# Mutating a minibinder against a DUF6527 family protein

The target is a DUF6527 family protein from Bacteroidota.

Target sequence: MKNERFVTTFVEYMPKEIDDMVLYISMENKICIHLCACGCKEKVVTRLSPKDWNLFYDGKELTMFPSIGNWNFKCRSHYWIRKNMFVFIPEEKKKKKRFFFW

Starting binder: MKKKKKLKSFSAEIRKSKDKNDMNLILELHYDDDDDDDDDKVVIILKDKEAVENFFKTIIESYEKSGGKKREKMMKKIYKKVMKQLEKLQ

The two are predicted to dock like this:
Amino acid sequence: MKNERFVTTFVEYMPKEIDDMVLYISMENKICIHLCACGCKEKVVTRLSPKDWNLFYDGKELTMFPSIGNWNFKCRSHYWIRKNMFVFIPEEKKKKKRFFFW
Amino acid sequence: MKKKKKLKSFSAEIRKSKDKNDMNLILELHYDDDDDDDDDKVVIILKDKEAVENFFKTIIESYEKSGGKKREKMMKKIYKKVMKQLEKLQ
């Protein structure tokens, strides 16, 4: 993944088409939407509430708590949103299968 | 279609971090709450006064660009009240 920063935008209504590398925030609907950080183009919806996701803002860049786990996506991506970047969480991989030949 | 939830009120609290000399503003936006506990609020944590100013500037500019005058006006009101609270705590 490139070290690119996504753009944050506050919207009254979510657009029909979600652009890559943009985090859309609707305060009225209490959700954020972005396209999965892995590049699979799946929409990720994060609900803003004390029990779900919270926003932290350091004066320039946005961080969300907690991490995002897309376990229902084929990619099963797991990452933080920190300082306008997606930071993938290295999972303890299920043992590298040496089936290699794997 | 889902109903839009209306922002009903807000509260702001400034709290210093016990571990650092950092100041955090905890802004709680309260929406219509028919039956839920805390599910109808959004918590935003702002690191310091500059973060507060930049956060509101960003939201207000976003609403200006999209033509959301009602929301722009509301955020300006909230911003003024928050800044008054910050002044009292100095």
């Amino acid at each position: 993944m490139k070290n690119e920063r996504f753009v944050t935008t506050f919207v009254e209504y979510m657009p029909k088409e979600i652009d890559d590398m943009v985090l859309y925030i609707s305060m009225e609907n209490k959700i954020c939407i972005h396209l999965c950080a892995c590049g699979c183009k799946e929409k990720v919806v994060t609900r803003l509430s004390p029990k779900d996701w919270n926003l932290f803002y350091d004066g320039k860049e946005l961080t969300m708590f907690p991490s995002i786990g897309n376990w229902n996506f084929k990619c099963r991506s797991h990452y933080w949103i920190r300082k306008n970047m997606f930071v993938f969480i290295p999972e303890e991989k299920k043992k590298k299968k040496r089936f290699f030949f794997w | 279609m889902k109903k839009k939830k209306k922002l009903k009120s807000f509260s702001a609290e400034i709290r210093k971090s016990k571990d650092k000399n950092d100041m955090n503003l905890i802004l709680e936006l309260h929406y219509d709450d028919d039956d839920d506990d805390d599910d109808d609020k959004v918590v935003i944590i702002l690191k310091d006064k500059e973060a507060v100013e930049n956060f509101f500037k960003t939201i207000i500019e976003s609403y200006e660009k999209s033509g959301g005058k009602k929301r722009e006006k509301m955020m300006k009101k909230i911003y003024k009240k928050v800044m008054k609270q910050l002044e009292k705590l100095q």

All structures and binding outcomes here are computed predictions, and none comes from an experiment.

## The first helix and third strand

The starting binder is the first reference. Its mutant Asp37→Gln + Ile59→Pro is predicted to be deleterious. In the reference, Asp37 forms a salt bridge with target Lys51 and Ile59 rests against target Phe10, whereas the mutant cannot be placed reliably. Proline may distort the first helix, though losing the charge could also matter.

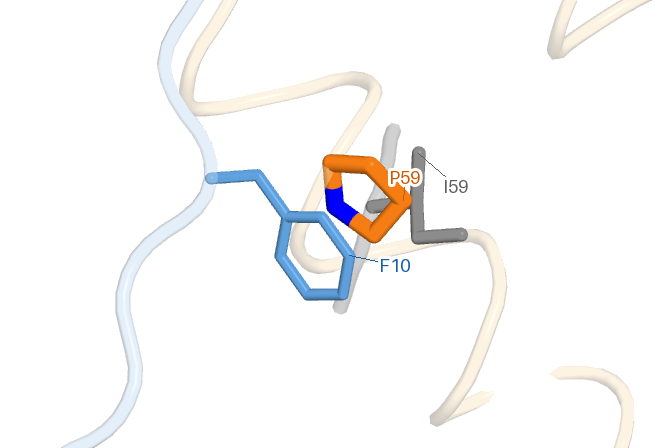
Ile59→Pro beside target Phe10, with the old side chain gray, the new one orange and target residues blue. Only one of the repeated predictions is pictured each time, with dashes for its possible hydrogen bonds; a bond that most other predictions lack is treated as absent in the text.

Ala51→Phe + Gly68→Glu is predicted to be severely damaging. Helical Ala51 originally fits against target Tyr57 and Asp58, while loop residue Gly68 grazes target Glu12. No dependable binding mode emerges, perhaps because the ring is too large or the new carboxylate repels the target's.

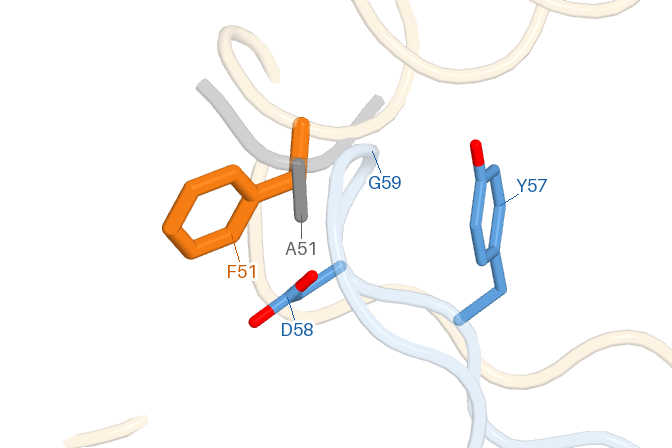
Ala51→Phe near target Tyr57, Asp58 and Gly59.

Ile44→Tyr + Phe55→Met is predicted to destabilize the complex. On the third strand, Tyr44 keeps contact with target Met27 and adds target Leu55. In the helix, however, Met55 reaches only target Tyr57, where phenylalanine also met target Phe10. Binder Tyr31 loses a backbone-directed hydrogen bond as well, and these losses may outweigh the added packing.

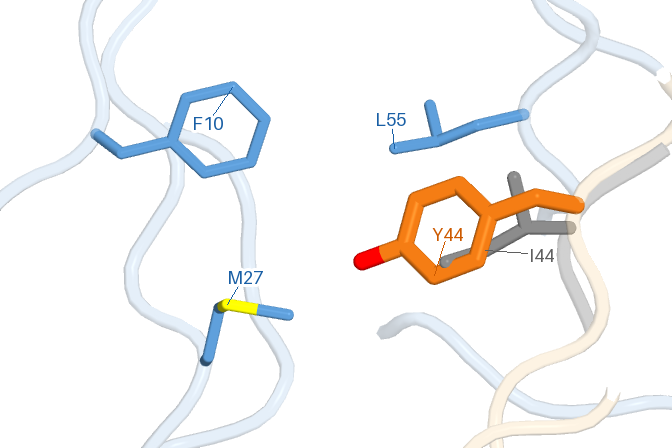
Ile44→Tyr with target Phe10, Met27 and Leu55.

The prediction for Val42→Lys + Ser62→Ala is strongly deleterious. In the reference, strand residue Val42 lies against target Lys30 and Leu48, and helical Ser62 against target Phe10. The mutant's placement is uncertain, but a positive charge plausibly fits poorly between a leucine and another lysine.

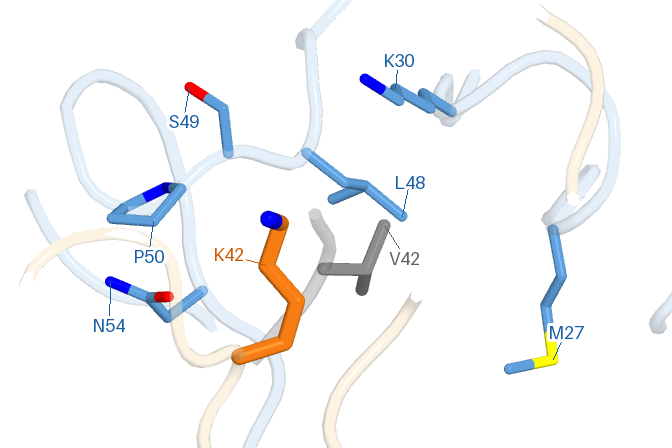
Val42→Lys among target residues including Met27, Lys30 and Leu48.

## The acidic patch and the strand pairing

Asp37→Ser + Ser66→Arg + Arg71→Lys is predicted to be highly beneficial and becomes the reference. Ser66 had no lasting contact, whereas Arg66 extends from the first helix to target Phe10 and Val11. In the second helix, Lys71 preserves the salt bridges to target Glu12 and Glu28, while Ser37 gives up the one to target Lys51. Arginine's reach is a plausible source of the gain, but the three mutations are not tested separately.

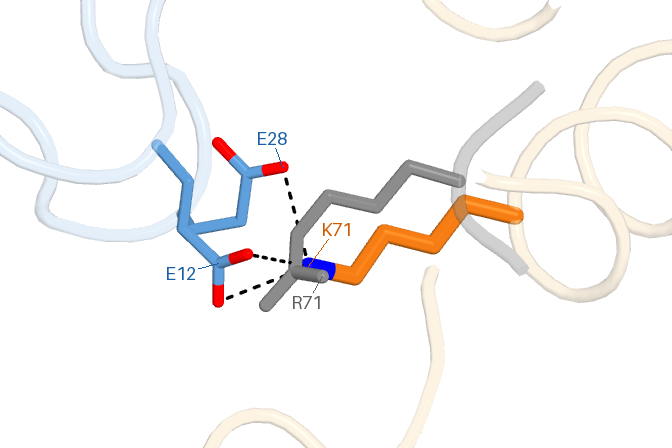
Arg71→Lys beside target Glu12 and Glu28.

The binder mutant Phe10→Met + Tyr31→Arg + Val43→Thr is predicted to be damaging. Position 10 makes no steady contact in either form, and Arg31 keeps a hydrogen bond to the backbone of target Glu28. Val43, however, touched target Pro50 and Asn54 and paired its backbone with target Leu55. Thr43 loses all of this as the binder shifts, suggesting a disturbed strand pairing.

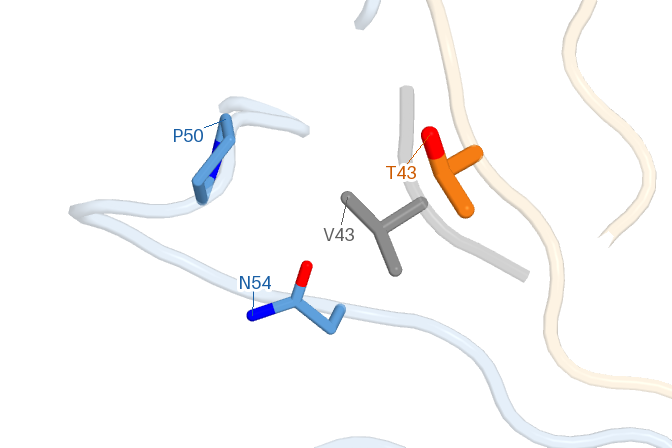
Val43→Thr near target Pro50 and Asn54.

Leu7→Asn + Ala51→Tyr is predicted to destabilize the complex greatly. Tyr51 makes fuller contact with target Asp58, but Asn7 abandons leucine's contact with target Glu28, and binder Leu29 and Tyr31 also lose interactions with that glutamate. Accommodating the large ring may disturb the fit elsewhere.

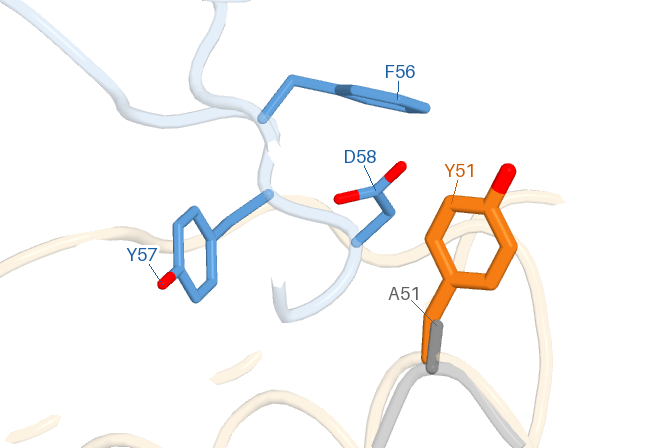
Ala51→Tyr with target Phe56, Tyr57 and Asp58.

Ser9→Ile + Asn54→Ile is predicted to be advantageous and is carried forward as the reference. Asn54 only skimmed target Asp58 and Gly59, while Ile54 settles against target Tyr57 and Gly59, offering the aromatic ring a nonpolar partner. Loop residue Ile9 brushes target Met27. The binder also shifts, and its Lys8 gains hydrogen bonds to target Glu28 and Asn29, so the benefit may be partly indirect.

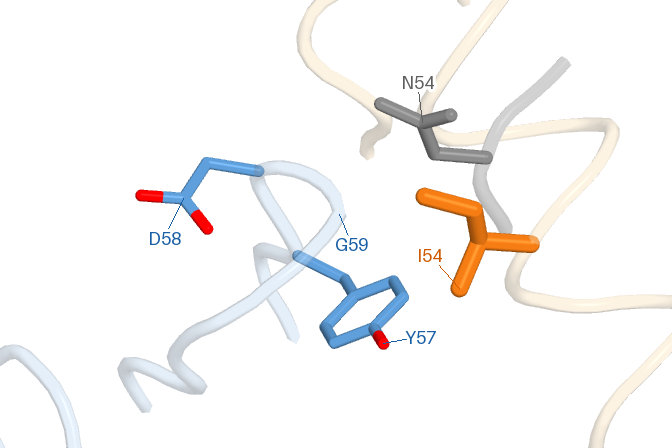
Asn54→Ile beside target Tyr57, Asp58 and Gly59.

## Around target Met27 and Phe10

Lys3→Asn + Tyr31→Trp + Asp36→Glu is predicted to be deleterious. Loop positions 3 and 36 have no persistent target contact before or after. On the second strand, Trp31 covers target Met27, Glu28 and Lys30 but lacks tyrosine's hydrogen bond to the backbone of target Met27. Binder Lys8 loses its hydrogen bonds too, so a larger ring seems a poor exchange for these polar links.

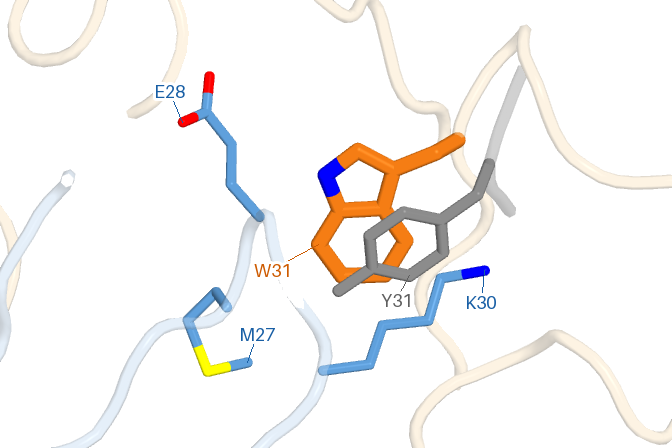
Tyr31→Trp with target Met27, Glu28 and Lys30.

For Leu46→Ala + Ala51→Phe + Phe55→Tyr, the predicted effect is severely damaging. In the reference, Leu46 meets target Tyr57, Ala51 meets target Asp58, and Phe55 nestles among target Phe10, Met27 and Tyr57. The mutant finds no reliable position. A cavity at 46, crowding at 51 and a buried hydroxyl at 55 could each contribute.

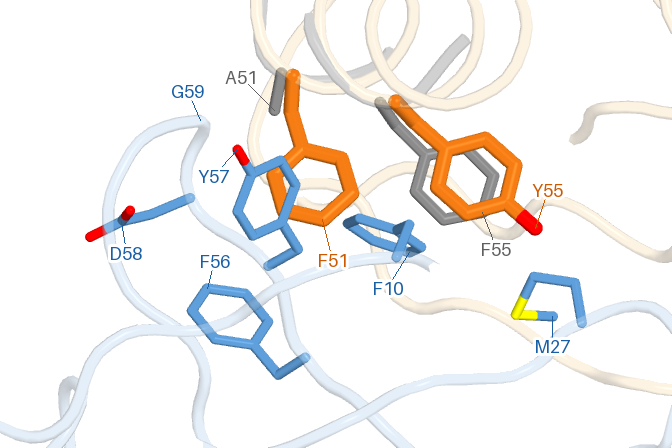
Phe55→Tyr and Ala51→Phe laid onto the reference pose, near target residues including Phe10, Met27, Tyr57 and Asp58.

Thr58→Lys + Gly68→His is predicted to stabilize the complex, giving a new reference. Helical Lys58 retains threonine's contact with target Phe10, probably through its hydrocarbon stem. His68 lies against target Glu12 and hydrogen-bonds to it, where glycine had no steady partner, and binder Ser62 gains contact with target Val11. A hydrogen-bond donor may suit this acidic neighbor better than the glutamate tried earlier, though either mutation could contribute.

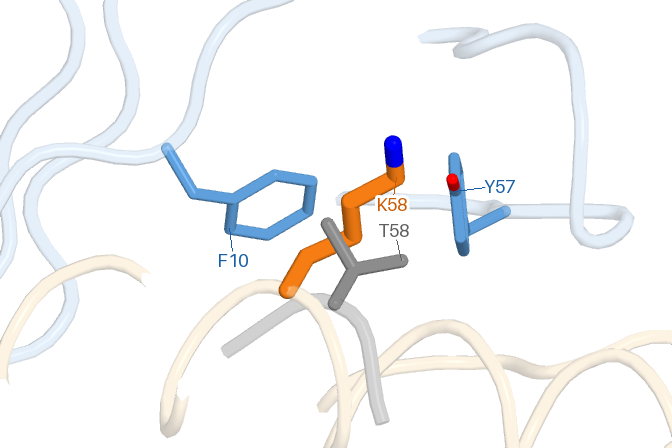
Thr58→Lys near target Phe10 and Tyr57.

## The paired strands and the interface rim

Leu7→Pro + Lys41→Asn is predicted to be neutral, and the reference stays. Pro7 loses a faint contact with target Glu28. Lys41 only skirted target Ser49 and Pro50, and Asn41 still brushes the latter, so little seems to depend on these side chains in this pose.

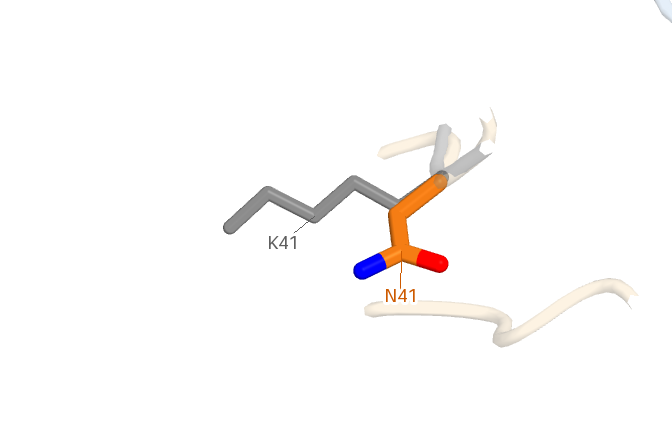
Lys41→Asn, with no target residue close enough to draw.

Ile9→Gln + Ile45→Pro + Leu46→Phe is predicted to be strongly deleterious. Gln9 loses a light touch on target Met27, while Pro45 and Phe46 still meet target Phe56 and Tyr57, respectively. The backbone hydrogen bonds from position 45 to target Leu55 and Tyr57, however, disappear. Proline has no amide hydrogen to donate, making broken strand pairing the likeliest explanation.

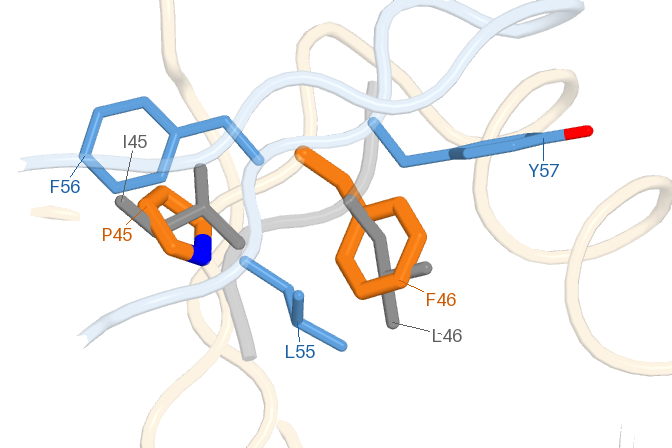
Ile45→Pro and Leu46→Phe alongside target Leu55, Phe56 and Tyr57.

Ile26→Glu + Asp39→Glu is predicted to be tolerated, without a gain, and is not kept. Strand position 26 does not engage the target in either form. In the loop, Glu39 sheds aspartate's close approach to target Asp52 and adds contact with target Ser49. Its backbone hydrogen bond to target Lys30 persists and may matter more than the side chain.

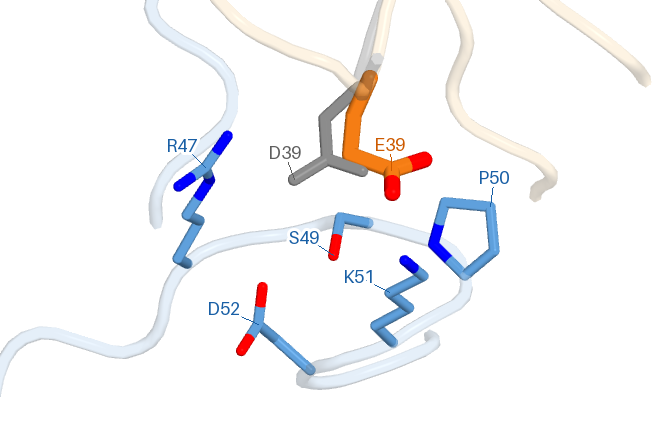
Asp39→Glu near target residues including Arg47, Ser49 and Asp52.

Leu7→Gln + Val43→Ala + Ala51→Ile is predicted to destabilize the complex. Positions 7 and 43 keep their marginal contacts. Ile51 spreads from target Asp58 onto target Tyr57 and Gly59, but binder Lys47 loses its backbone bond to that tyrosine and binder Ile54 loses its packing there. Extra bulk at 51 may wedge its neighbors away.

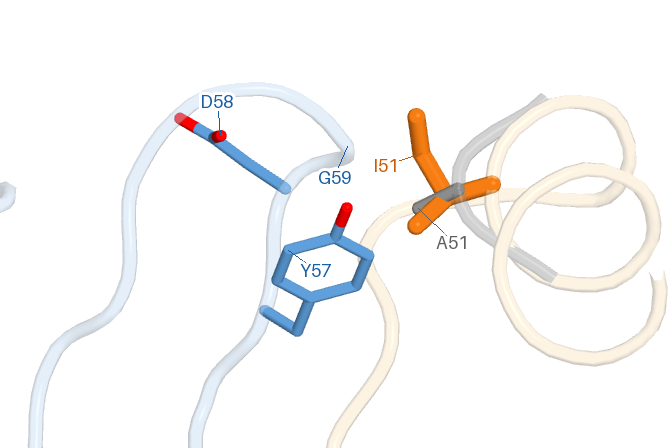
Ala51→Ile beside target Tyr57, Asp58 and Gly59.

Asn24→Asp + Arg66→Lys is predicted to be neutral and is not adopted. Loop position 24 grazes target Phe56 either way. Arg66 now rests on target Glu12 and Tyr13, whereas Lys66 only just reaches the glutamate. Arginine's fuller packing thus seems dispensable here, perhaps because the charge is preserved.

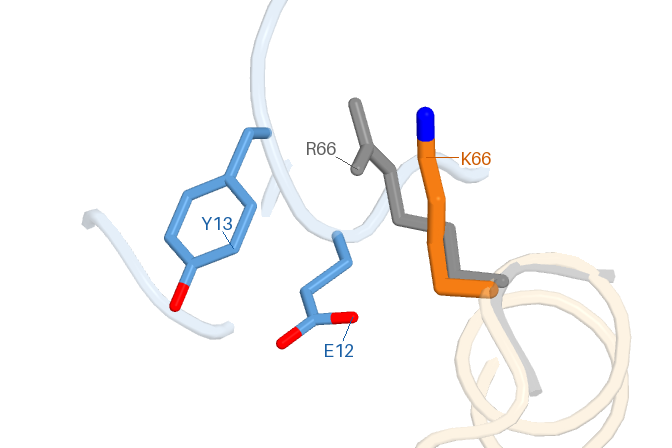
Arg66→Lys near target Glu12 and Tyr13.

## The whole interface

The best design carries Ser9→Ile + Asp37→Ser + Asn54→Ile + Thr58→Lys + Ser66→Arg + Gly68→His + Arg71→Lys. Together these mutations are predicted to be highly beneficial relative to the start, and the interface is modelled with confidence.

Final binder: MKKKKKLKIFSAEIRKSKDKNDMNLILELHYDDDDDSDDDKVVIILKDKEAVEIFFKKIIESYEKRGHKKKEKMMKKIYKKVMKQLEKLQ

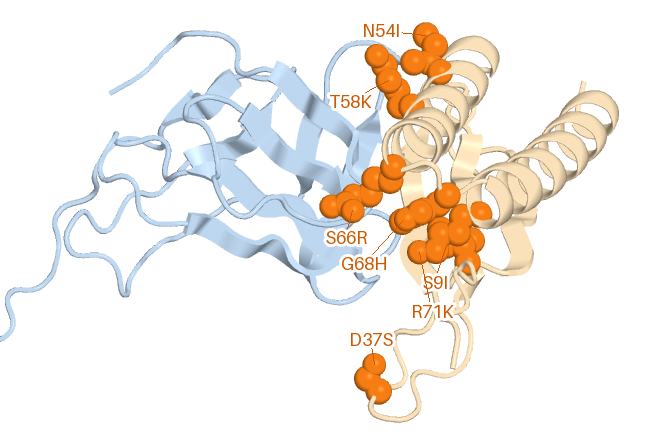
The final complex, with the target pale blue, the binder pale orange and side chains that differ from the start as orange spheres.

The predictions favor a binder strand that pairs with target Leu55 and Tyr57 through the backbones of binder Ile45 and Lys47. Around it, nonpolar binder residues Val42, Ile44, Leu46, Ile54, Phe55 and Ile59 cover a surface built from target Phe10, Met27, Leu48, Leu55 and Tyr57. Binder Tyr31 adds both packing and a hydrogen bond at target Met27. Near target Glu12 and Glu28, the favored side chains are positive charges at binder positions 66 and 71 and hydrogen-bonding groups at 63 and 68.

Because mutations always come in groups, the preferences of single positions remain inferences. The most consistent is to keep binder position 51 small, since every mutant that enlarges it is predicted to be deleterious. The predictions also disfavor binders with proline at 45 or 59, lysine at 42, glutamate at 68, or the tested replacements of Tyr31, Val43 and Phe55.